# Reading a helical minibinder against a pterin dehydratase

A phenylalanine on the target's surface gives this site its character: a broad aromatic face on a helix, with greasy isoleucine and leucine neighbors and charged residues close by. The target is 4a-hydroxytetrahydrobiopterin dehydratase from the yeast *Metschnikowia*, an enzyme that helps recycle the tetrahydrobiopterin cofactor. The binder is a 93-residue helical minibinder. Structures and binding outcomes alike are calculated estimates here, and only experiments could confirm them.

Target sequence: MKINVPLVANAAKAMRPELEVLSKSALQAELATINNVLPKPYWTVSETSEMAQLKASYTLKNYLKTWEFLNDVAASSYKLKHHPTITTTYNKVDIALTTHDVGNKVTYMDTKLATAIQNVYASKYAQTAPSYAVHTPRFTMNRAFKIIDELTKRD

Starting binder sequence: SEEERRRREERAERYKRRLVELSEKILEKIRERGPSEDKEKVLRDLEEDFEEFVELMEAVPFKYLEENRPDLGQEVKKMIREFKRRVEEFERQ

Predicted structure:
């Protein structure tokens, strides 16, 4: 006797197909695409027993650029009719996305908005961000060390 | 073909020379900063140099050298291992 759950899910999908909850494999594919835009993988999945979210943290050049970015995020949010949770402190912006209508799970609404935000950051703001905001300070050194270890195999 | 082999060896020698030059450049920049400098800032300033080092290591035809010029292959491997060791010493300061 499980007729209610499938019918509700199908009705939500029929009315707003972008509200379909992403499978684990679909979510990983979406994240891989979003995180391939810049060298740093900005977007992660956060799960608790009560909710799943997409999260990213951005650092902007200064306070003015931070608010220009926030306005661009707001424009994307308005256009896509989906809104994020935003926390900002000076030049840092934390963004969290979930779809409340389907029980606080990640849907294509979330990945669509995350993609729009990532593309705006990459095209307009990443070039002037502090260099540490694009790469971790140790990323390239650690990559070099990994390649050296492989080529020289300590055996 | 012999022309292809000669071209590969000439390229490997060129890349080895550039790897040596770049390792010396990186290590000199580290030495100039000294142990009191913020290590994360130093590494951020060296990011482009490390990127070039990675690109050069990826370009060296190590498989060909192991089979046809093991002397040159071992020289490059020894140099990059020593470079890593010296950068790790900076990390520990």
């Amino acid at each position: 006797m499980k007729i209610n759950v499938p019918l509700v899910a199908n009705a939500a999908k029929a009315m707003r197909p972008e509200l379909e909850v992403l499978s684990k494999s679909a979510l990983q594919a979406e994240l891989a695409t979003i995180n391939n835009v810049l060298p740093k993988p900005y977007w992660t999945v956060s799960e608790t027993s009560e909710m799943a979210q997409l999260k990213a943290s951005y650092t902007l050049k200064n306070y003015l650029k931070t608010w220009e970015f926030l306005n661009d995020v707001a424009a994307s949010s308005y256009k896509l009719k989906h809104h994020p949770t935003i926390t900002t402190t000076y030049n840092k912006v934390d963004i969290a996305l979930t779809t409340h209508d389907v029980g606080n799970k990640v849907t294509y609404m979330d990945t669509k908005l995350a993609t729009a935000i990532q593309n705006v950051y990459a095209s307009k703001y990443a070039q002037t961000a502090p260099s540490y905001a694009v790469h971790t300070p140790r990323f390239t050194m650690n990559r070099a060390f990994k390649i050296i270890d492989e080529l020289t195999k300590r055996d | 073909s012999e022309e292809e082999r000669r071209r590969r060896e000439e390229r490997a020698e060129r890349y080895k020379r550039r790897l040596v030059e770049l390792s010396e450049k990186i290590l000199e920049k580290i030495r100039e900063r000294g142990p009191s400098e913020d290590k994360e800032k130093v590494l951020r300033d060296l990011e482009e140099d490390f990127e070039e080092f990675v690109e050069l290591m990826e370009a060296v035809p190590f498989k060909y050298l192991e089979e046809n010029r093991p002397d040159l292959g071992q020289e490059v491997k020894k140099m990059i291992r020593e470079f890593k060791r010296r950068v790790e010493e900076f990390e520990r300061q």

The phenylalanine is target Phe145. Around it lie target Met141, Ala144, Ile147, Ile148 and Leu151, with Arg138, Arg143 and Asp149 supplying charge. A second stretch of the target, from Ala14 to Glu30, lies alongside.

In the starting model, binder helices 2 and 4 do most of the work. On helix 2, Leu43, Phe50, Val54 and Met57 cover the nonpolar strip, while Glu40 pairs with target Arg138, and Glu51 and Glu58 pair with target Arg143. On helix 4, Ile80 sits against target Ile148 and Leu151, Lys84 pairs with target Asp149, and Glu91 pairs with target Arg138.

Each trial below is compared with the best design so far, which at first is this starting binder.

## 1. p.Lys39Glu + p.Ile80Met + p.Glu88Lys

When p.Lys39Glu + p.Ile80Met + p.Glu88Lys are introduced into the starting binder, binding to the target is predicted to weaken. The best design so far stays as it is. Lys39, on helix 2, only grazes target Arg138. On helix 4, Ile80 nestles against target Ile148, Leu151 and Thr152, and Glu88 lies against target Phe145. With the changes in place, the model cannot position the binder confidently, so there are no new contacts to read. Methionine is still nonpolar, and nothing here shows which of the three changes matters.

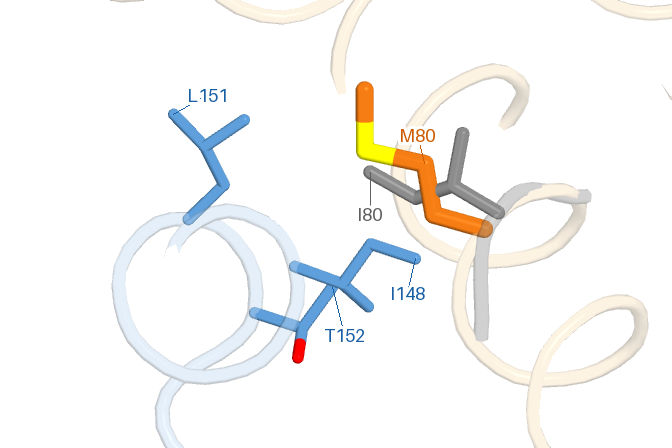
Close-up of p.Ile80Met, the variant laid onto the earlier design's pose, with the old side chain gray, the new one orange and target Ile148, Leu151 and Thr152 blue. These views use one predicted model apiece and draw its polar contacts as dashes; some don't hold up in repeat predictions, and the text doesn't count them.

## 2. p.Val54Ala + p.Glu91Leu

Adding p.Val54Ala + p.Glu91Leu to the binder should, by prediction, make binding tighter. Both changes are carried forward. On helix 2, Val54 touches target Ala144 and Ile147, whereas the smaller Ala54 keeps only Ala144. On helix 4, Glu91 pairs with target Arg138 and rests on Met141, whereas Leu91 keeps just the methionine. Elsewhere, binder Glu48 gains a salt bridge with target Lys92, and Glu51 a hydrogen bond to target Ser131. A plausible reason is that leucine suits the nonpolar methionine better than a charged group does, though the two changes are not separated.

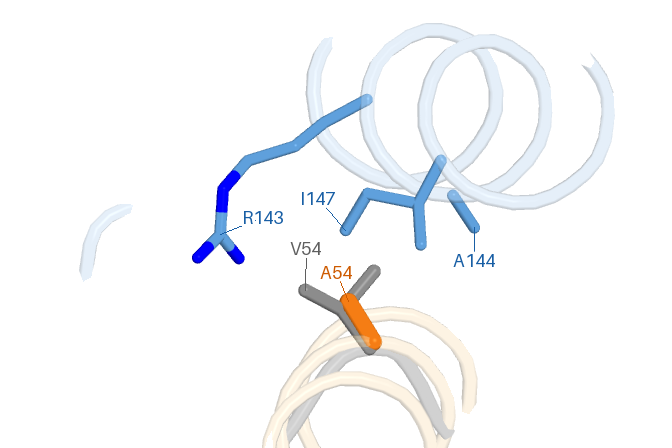
Close-up of p.Val54Ala, the old binder laid onto the new pose, with target Arg143, Ala144 and Ile147.

## 3. p.Glu51Tyr + p.Glu58Tyr

The predicted binding call for p.Glu51Tyr + p.Glu58Tyr against the target is a loss, and neither change is kept. Both positions are on helix 2. Glu51 hydrogen-bonds to target Ser131, lies against Tyr132 and pairs with Arg143. Glu58 also pairs with Arg143 and touches target Ile147. The tyrosines keep the contacts with Tyr132 and Ile147 but lose both salt bridges, while neighboring binder Glu55 picks up one with Arg143. These exchanges do not clearly account for the loss.

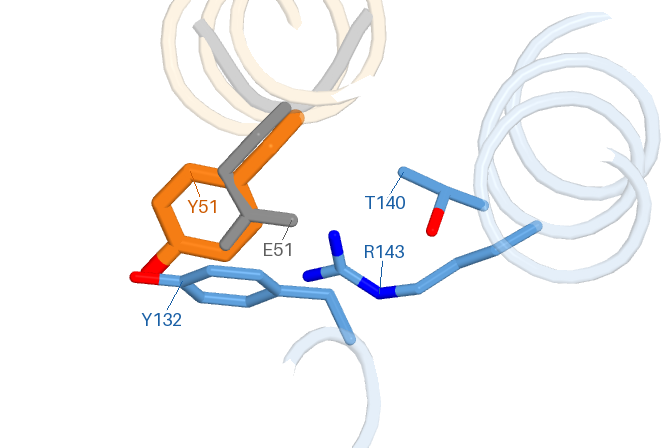
Close-up of p.Glu51Tyr, the old binder laid onto the new pose, with target Tyr132, Thr140 and Arg143.

## 4. p.Phe50Asn + p.Ile80Arg

Scoring p.Phe50Asn + p.Ile80Arg suggests far poorer binding to the target, as a prediction, so the best design so far is unchanged. Phe50, on helix 2, covers target Thr140 and Met141. Ile80, on helix 4, fills in against target Ile148, Leu151 and Thr152. After the changes, no reliable placement emerges for either new side chain. The likely problem is polarity: asparagine and arginine put polar or charged groups where the target offers mostly nonpolar surface.

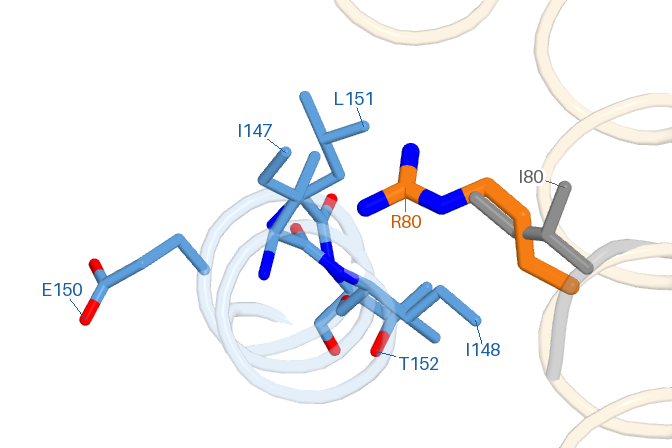
Close-up of p.Ile80Arg, the variant laid onto the earlier design's pose, with target Ile147, Ile148, Glu150, Leu151 and Thr152.

## 5. p.Glu55Lys + p.Met57Leu + p.Glu58Leu

When p.Glu55Lys + p.Met57Leu + p.Glu58Leu are introduced into the best design so far, binding to the target is predicted to stay essentially unchanged. None is carried forward. All three lie on helix 2. Glu55 has no steady partner, whereas Lys55 reaches target Pro17 and Tyr108 and pairs with Glu18. Leu57 keeps Met57's contacts with target Ile147, Ile148 and Leu151 but drops Ala144. Leu58 gives up the Arg143 pair and spreads over target Leu22, Ala26, Glu30, Tyr108 and Ile147. Against these gains, binder Glu47 leaves target Tyr132 and Pro137, and Glu48 loses its pair with Lys92, which may balance the account.

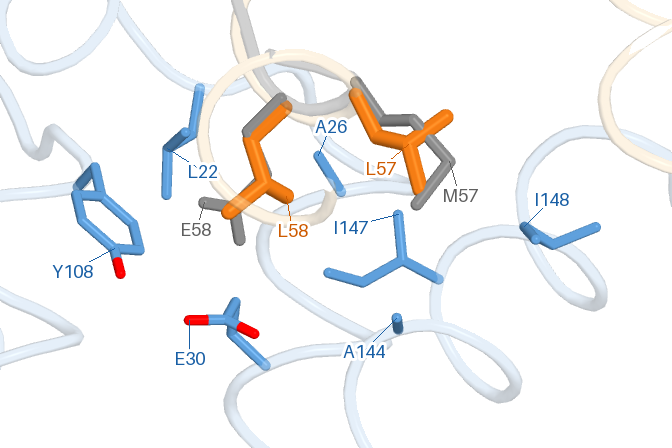
Close-up of p.Met57Leu and p.Glu58Leu, the old binder laid onto the new pose, with target Leu22, Ala26, Glu30, Tyr108, Ala144, Ile147 and Ile148.

## 6. p.Glu48Pro + p.Glu58Asn + p.Glu66Ser

Adding p.Glu48Pro + p.Glu58Asn + p.Glu66Ser to the binder should make binding no different, according to the prediction, and the changes are set aside. On helix 2, Glu48 pairs with target Lys92 and hydrogen-bonds to Tyr132, while Pro48 merely rests on that tyrosine. Asn58 loses the pair with target Arg143 and has only a faint contact with Ile147. Position 66, on helix 3, has no steady target contact either way. Binder Glu51 also loses Arg143. Proline usually sits badly within a helix, yet the contacts do not show why these losses cost so little.

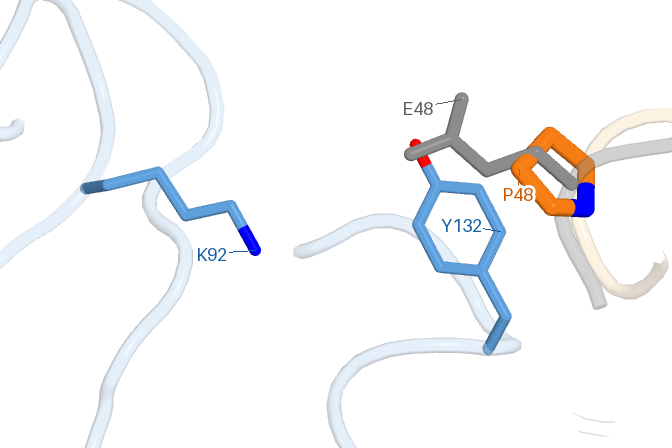
Close-up of p.Glu48Pro, with target Lys92 and Tyr132.

## 7. p.Glu51Arg + p.Ala54Thr

The predicted binding call for p.Glu51Arg + p.Ala54Thr against the target is a loss, and the best design so far stands. On helix 2, Glu51 has its hydrogen bond to target Ser131, its contact with Tyr132 and its pair with Arg143. Arg51 makes only glancing contact with Ser131, Tyr132 and Thr140. Thr54 trades target Ala144 for Ile147, and binder Glu48 loses Lys92 and Tyr132. Putting a positive charge near target Arg143, where a negative one had been, probably contributes.

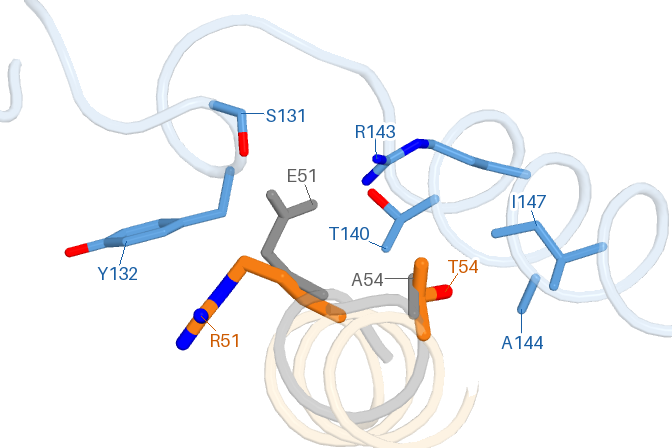
Close-up of p.Glu51Arg and p.Ala54Thr, with target Ser131, Tyr132, Thr140, Arg143, Ala144 and Ile147.

## 8. p.Lys77Asn + p.Lys84Leu

Scoring p.Lys77Asn + p.Lys84Leu suggests far poorer predicted binding to the target, and neither change is adopted. Both lysines are on helix 4. The Lys77 side chain hydrogen-bonds to the backbone of target Leu151 and lies along Thr152. Lys84 spans target Phe145 and Ile148 and pairs with Asp149. The changed binder has no dependable docked position. Leucine could still meet the phenylalanine, but it has no charge to offer the aspartate, which may be part of the trouble.

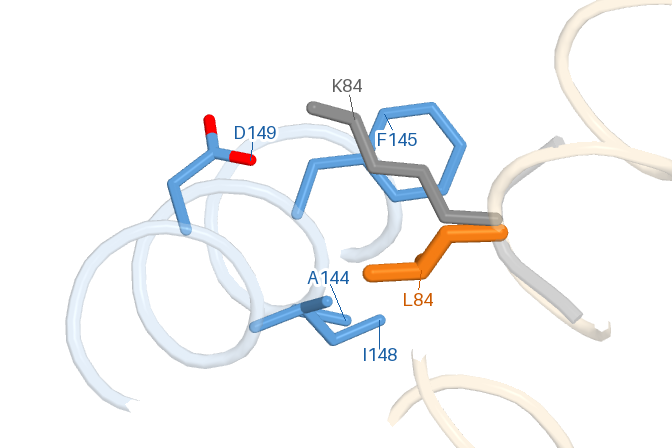
Close-up of p.Lys84Leu, the variant laid onto the earlier design's pose, with target Ala144, Phe145, Ile148 and Asp149.

## 9. p.Glu40Lys + p.Ala54Ser

When p.Glu40Lys + p.Ala54Ser are introduced into the best design so far, binding to the target is predicted to weaken, and both are dropped. Glu40, near the start of helix 2, pairs with target Arg138. Lys40 abandons that arginine for target Pro137. Ser54 has only faint contacts with target Thr140, Arg143, Ala144 and Ile147, where Ala54 sits firmly on Ala144. Binder Glu48 and Glu51 also lose their polar links to Lys92 and Ser131. The simplest inference is charge: lysine cannot pair with an arginine.

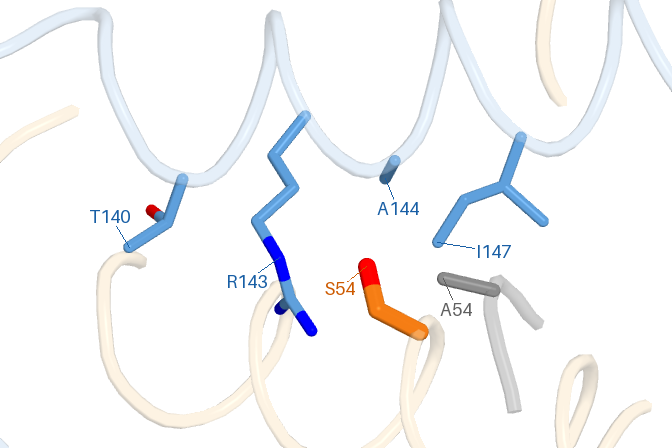
Close-up of p.Ala54Ser, with target Thr140, Arg143, Ala144 and Ile147.

## 10. p.Glu40Trp + p.Lys84Val + p.Glu88Tyr

Adding p.Glu40Trp + p.Lys84Val + p.Glu88Tyr to the binder should make binding much weaker, the model predicts, so nothing is carried forward. Glu40 on helix 2 pairs with target Arg138. On helix 4, Lys84 pairs with target Asp149, and Glu88 lies on Phe145. None of the replacements can be placed with confidence. Tryptophan and valine carry no charge, so both salt bridges lose their binder half, a likely but unseparated cause.

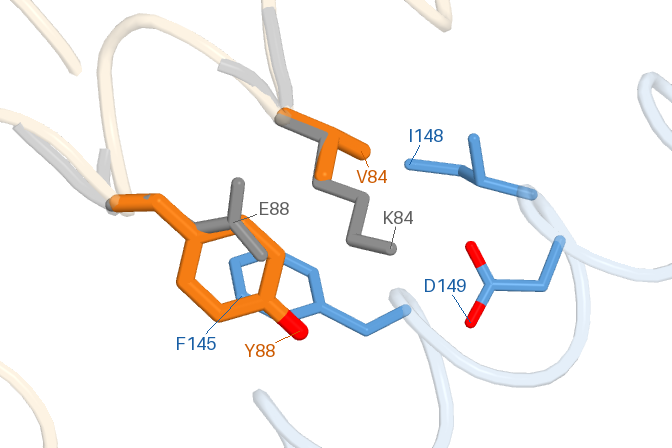
Close-up of p.Lys84Val and p.Glu88Tyr, the variant laid onto the earlier design's pose, with target Phe145, Ile148 and Asp149.

## 11. p.Glu58Leu + p.Lys78Arg

The predicted binding call for p.Glu58Leu + p.Lys78Arg against the target is no change, and the best design so far remains in place. On helix 2, Leu58 exchanges the salt bridge with target Arg143 for contacts with Leu22, Ala26, Glu30, Tyr108 and Ile147. Position 78, on helix 4, has no steady target contact before or after. Binder Arg8 and Arg11 gain salt bridges with target Glu18 and Glu20, while Glu48 loses Lys92 and Tyr132. New nonpolar contact may simply offset lost polar contact.

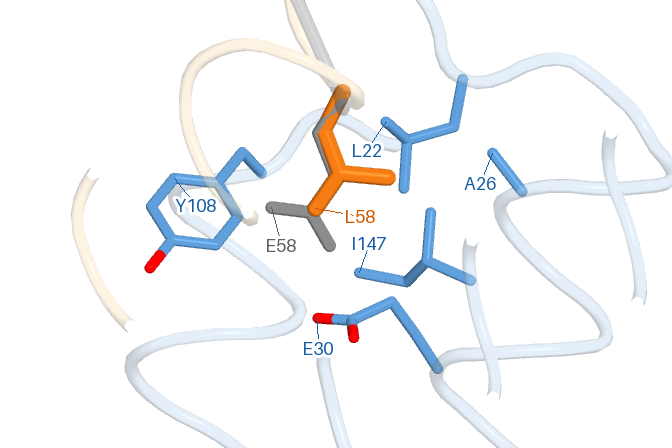
Close-up of p.Glu58Leu, the old binder laid onto the new pose, with target Leu22, Ala26, Glu30, Tyr108 and Ile147.

## 12. p.Leu43Ile + p.Lys84Tyr

Scoring p.Leu43Ile + p.Lys84Tyr suggests far poorer binding to the target, again as a prediction, and both changes are rejected. Leu43, on helix 2, covers target Arg138 and Met141. Lys84, on helix 4, holds target Asp149 while lying over Phe145 and Ile148. The model offers no trustworthy position for the new side chains. Isoleucine is a mild substitution, whereas tyrosine removes the positive charge facing Asp149, so the second change is the likelier culprit, though this is not isolated.

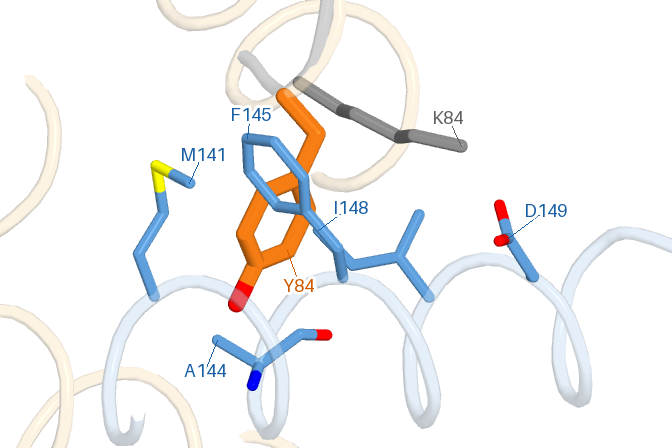
Close-up of p.Lys84Tyr, the variant laid onto the earlier design's pose, with target Met141, Ala144, Phe145, Ile148 and Asp149.

## 13. p.Leu43Glu + p.Glu58Arg

When p.Leu43Glu + p.Glu58Arg are introduced into the best design so far, binding to the target is predicted to weaken greatly. The previous design is retained. Both positions lie on helix 2: Leu43 against target Arg138 and Met141, Glu58 against Ile147 and paired with Arg143. Once changed, the complex is not modelled with any certainty. Arg58 would bring positive charge toward target Arg143, a plausible source of repulsion, but Glu43 may matter as much.

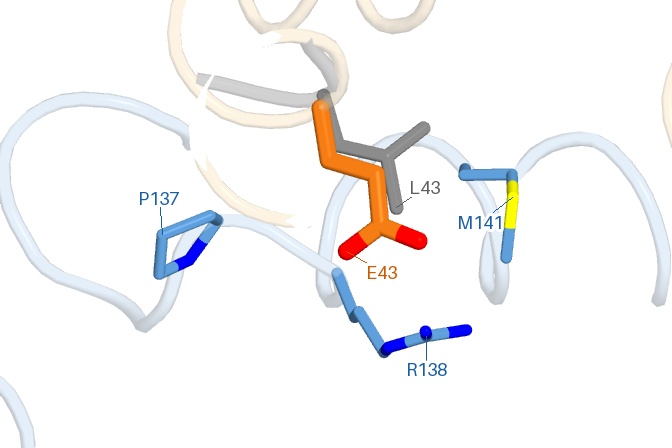
Close-up of p.Leu43Glu, the variant laid onto the earlier design's pose, with target Pro137, Arg138 and Met141.

## 14. p.Glu40His + p.Leu91Glu

Adding p.Glu40His + p.Leu91Glu to the binder should make binding much weaker, by prediction, and neither change is kept. Glu40 on helix 2 pairs with target Arg138, and Leu91 on helix 4 sits on target Met141. Neither replacement gets a confident placement. Glu91 is the starting residue, which did pair with Arg138 in the first model, so its return alone does not obviously explain so large a drop. Histidine lacks glutamate's negative charge, which may hurt opposite the arginine.

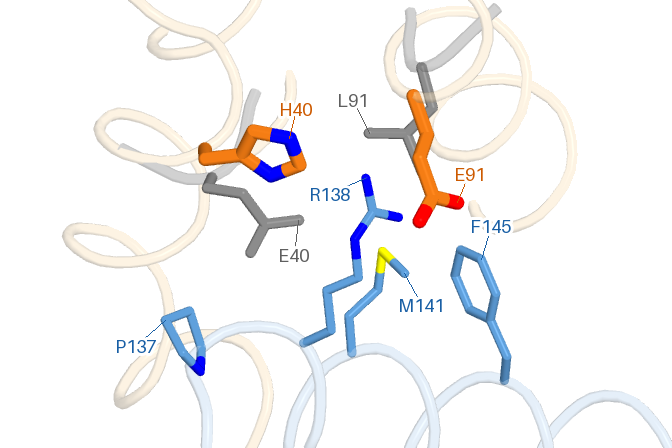
Close-up of p.Glu40His and p.Leu91Glu, the variant laid onto the earlier design's pose, with target Pro137, Arg138, Met141 and Phe145.

## 15. p.Phe53Trp + p.Glu88Arg

The predicted binding call for p.Phe53Trp + p.Glu88Arg against the target is a large loss, so the best design so far is untouched. Phe53, on helix 2, has just a slight contact with target Ile148, and Glu88, on helix 4, rests on target Phe145. With both replaced, the model has no settled view of how the binder docks. Such modest starting contacts do not explain a fall of this size.

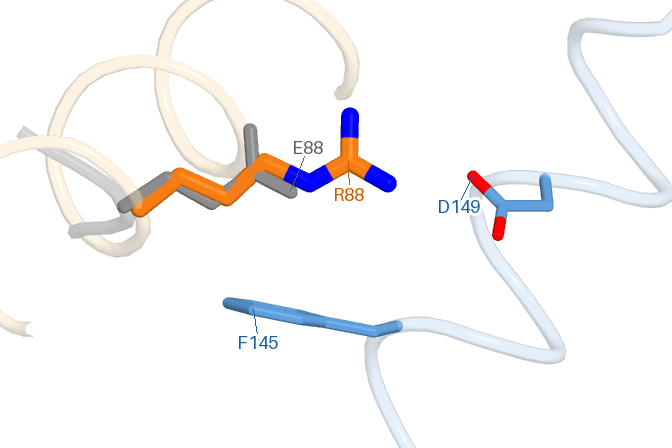
Close-up of p.Glu88Arg, the variant laid onto the earlier design's pose, with target Phe145 and Asp149.

## 16. p.Met57Leu + p.Glu58Leu + p.Lys63Asp

Scoring p.Met57Leu + p.Glu58Leu + p.Lys63Asp suggests far better predicted binding to the target, and all three changes are carried forward. On helix 2, Leu57 keeps target Ile147, Ile148 and Leu151, and Leu58 again covers Leu22, Ala26, Glu30, Tyr108 and Ile147. On helix 3, Lys63 has no steady contact, whereas Asp63 meets target Ser23 and its side chain hydrogen-bonds to the backbone of Lys24. Binder Arg11 and Tyr15 also engage target Glu20. The two leucines gave no gain alongside Lys55 in trial 5, so Asp63 may matter here, but no trial tests it alone.

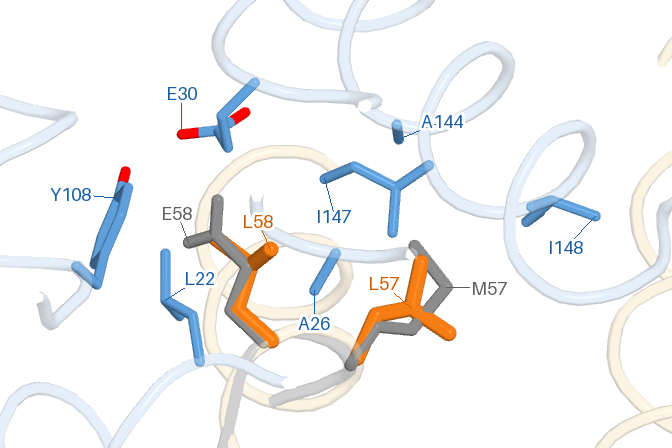
Close-up of p.Met57Leu and p.Glu58Leu, the old binder laid onto the new pose, with target Leu22, Ala26, Glu30, Tyr108, Ala144, Ile147 and Ile148.

## 17. p.Glu55Lys + p.Leu56Ile

When p.Glu55Lys + p.Leu56Ile are introduced into the best design so far, binding to the target is predicted to improve, and both are carried forward. On helix 2, Glu55 now lies against target Pro17 and Tyr108, uncomfortably near the like-charged Glu18. Lys55 keeps those neighbors and turns the clash into a salt bridge. Leu56 has no steady contact, while Ile56 touches Pro17. Binder Glu51 also pairs with target Lys112. Relief of the charge clash is a reasonable explanation, with Ile56's share unknown.

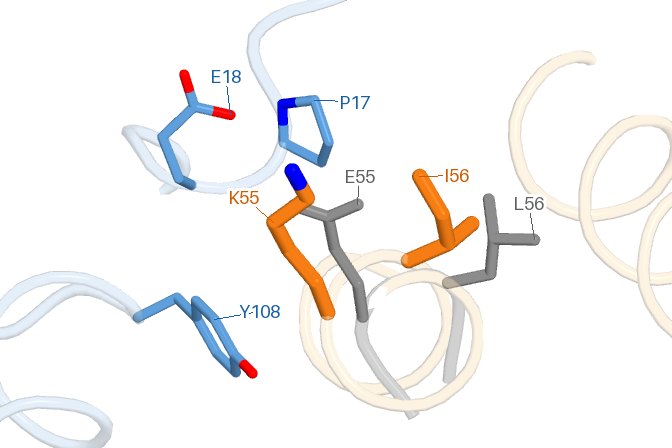
Close-up of p.Glu55Lys and p.Leu56Ile, with target Pro17, Glu18 and Tyr108.

## 18. p.Glu3Asp + p.Glu10Asp + p.Leu57Arg

Adding p.Glu3Asp + p.Glu10Asp + p.Leu57Arg to the binder should make binding much weaker, according to the prediction, and none is kept. Positions 3 and 10, on helix 1, have no steady target contact before or after. On helix 2, Leu57 sits on target Ile147 and Leu151. Arg57 pairs with target Glu30 and hydrogen-bonds to the backbone of Arg143 and Ala144, but loses Leu151. Nearby, binder Leu43, Phe50 and Phe53 each lose a contact. Placing a charge in this nonpolar patch probably costs more than the new polar links return.

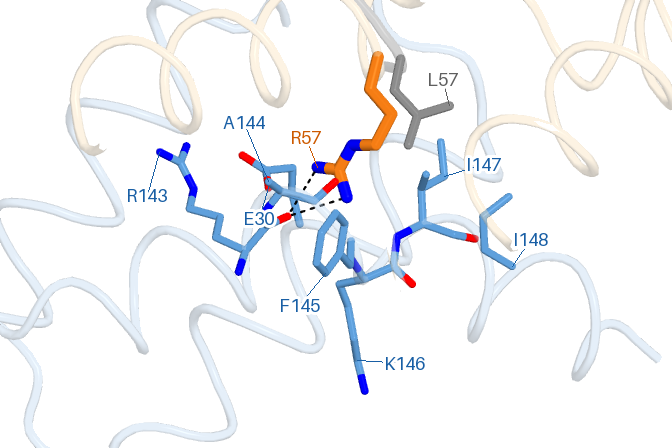
Close-up of p.Leu57Arg, with target Glu30, Arg143, Ala144, Phe145, Lys146, Ile147 and Ile148.

## The overall best design

The overall best is the design reached in trial 17. It carries p.Val54Ala, p.Glu55Lys, p.Leu56Ile, p.Met57Leu, p.Glu58Leu, p.Lys63Asp and p.Glu91Leu, and is predicted to bind far better than the starting binder.

Final binder sequence: SEEERRRREERAERYKRRLVELSEKILEKIRERGPSEDKEKVLRDLEEDFEEFAKILLAVPFDYLEENRPDLGQEVKKMIREFKRRVEEFLRQ

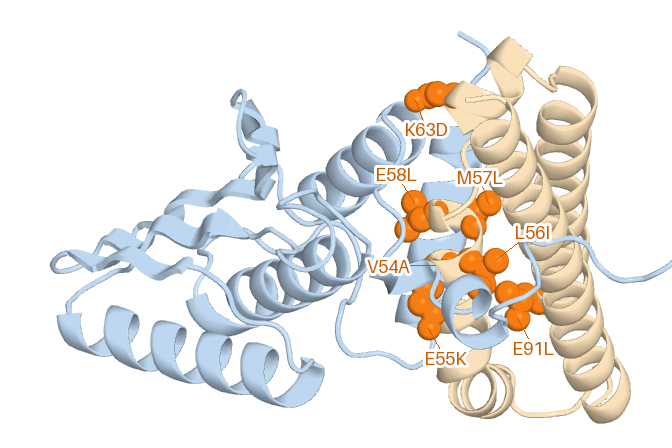
The whole final complex, with the target pale blue, the binder pale orange and the side chains that differ from the start shown as orange spheres.

## What this target wants from a binder

The predictions favor a nonpolar core on helix 2, ringed by well-matched charges. Leu43, Phe50 and Leu57 cover the target's strip from Met141 to Leu151, joined by Ile80 from helix 4. Polar or charged replacements at these positions appear only in trials with large predicted losses. Position 57 accepts methionine or leucine, and Arg57 is the clearest warning, since its companion changes are mild and away from the target. Position 58 tolerates loss of its charge, and leucine there belongs to the strongest gain; arginine is best avoided. A small alanine at position 54 is favored, though never tested alone.

Charge should oppose charge. The predictions favor glutamate at position 40 for target Arg138, lysine at 84 for Asp149, and lysine at 55 for Glu18. Every replacement tried at 40 or 84 comes with a loss, always in company. Glu51 is also worth keeping, as both tyrosine and arginine there accompany losses. Lys77, which reaches the target's backbone at Leu151, looks valuable on thinner evidence.

At the edges, Asp63 suits the Ser23 to Ser25 stretch, and Leu91 suits Met141, but each arrived with other changes. Glu88 is best left alone: lysine, tyrosine and arginine all appear in losing trials, for reasons the contacts do not settle.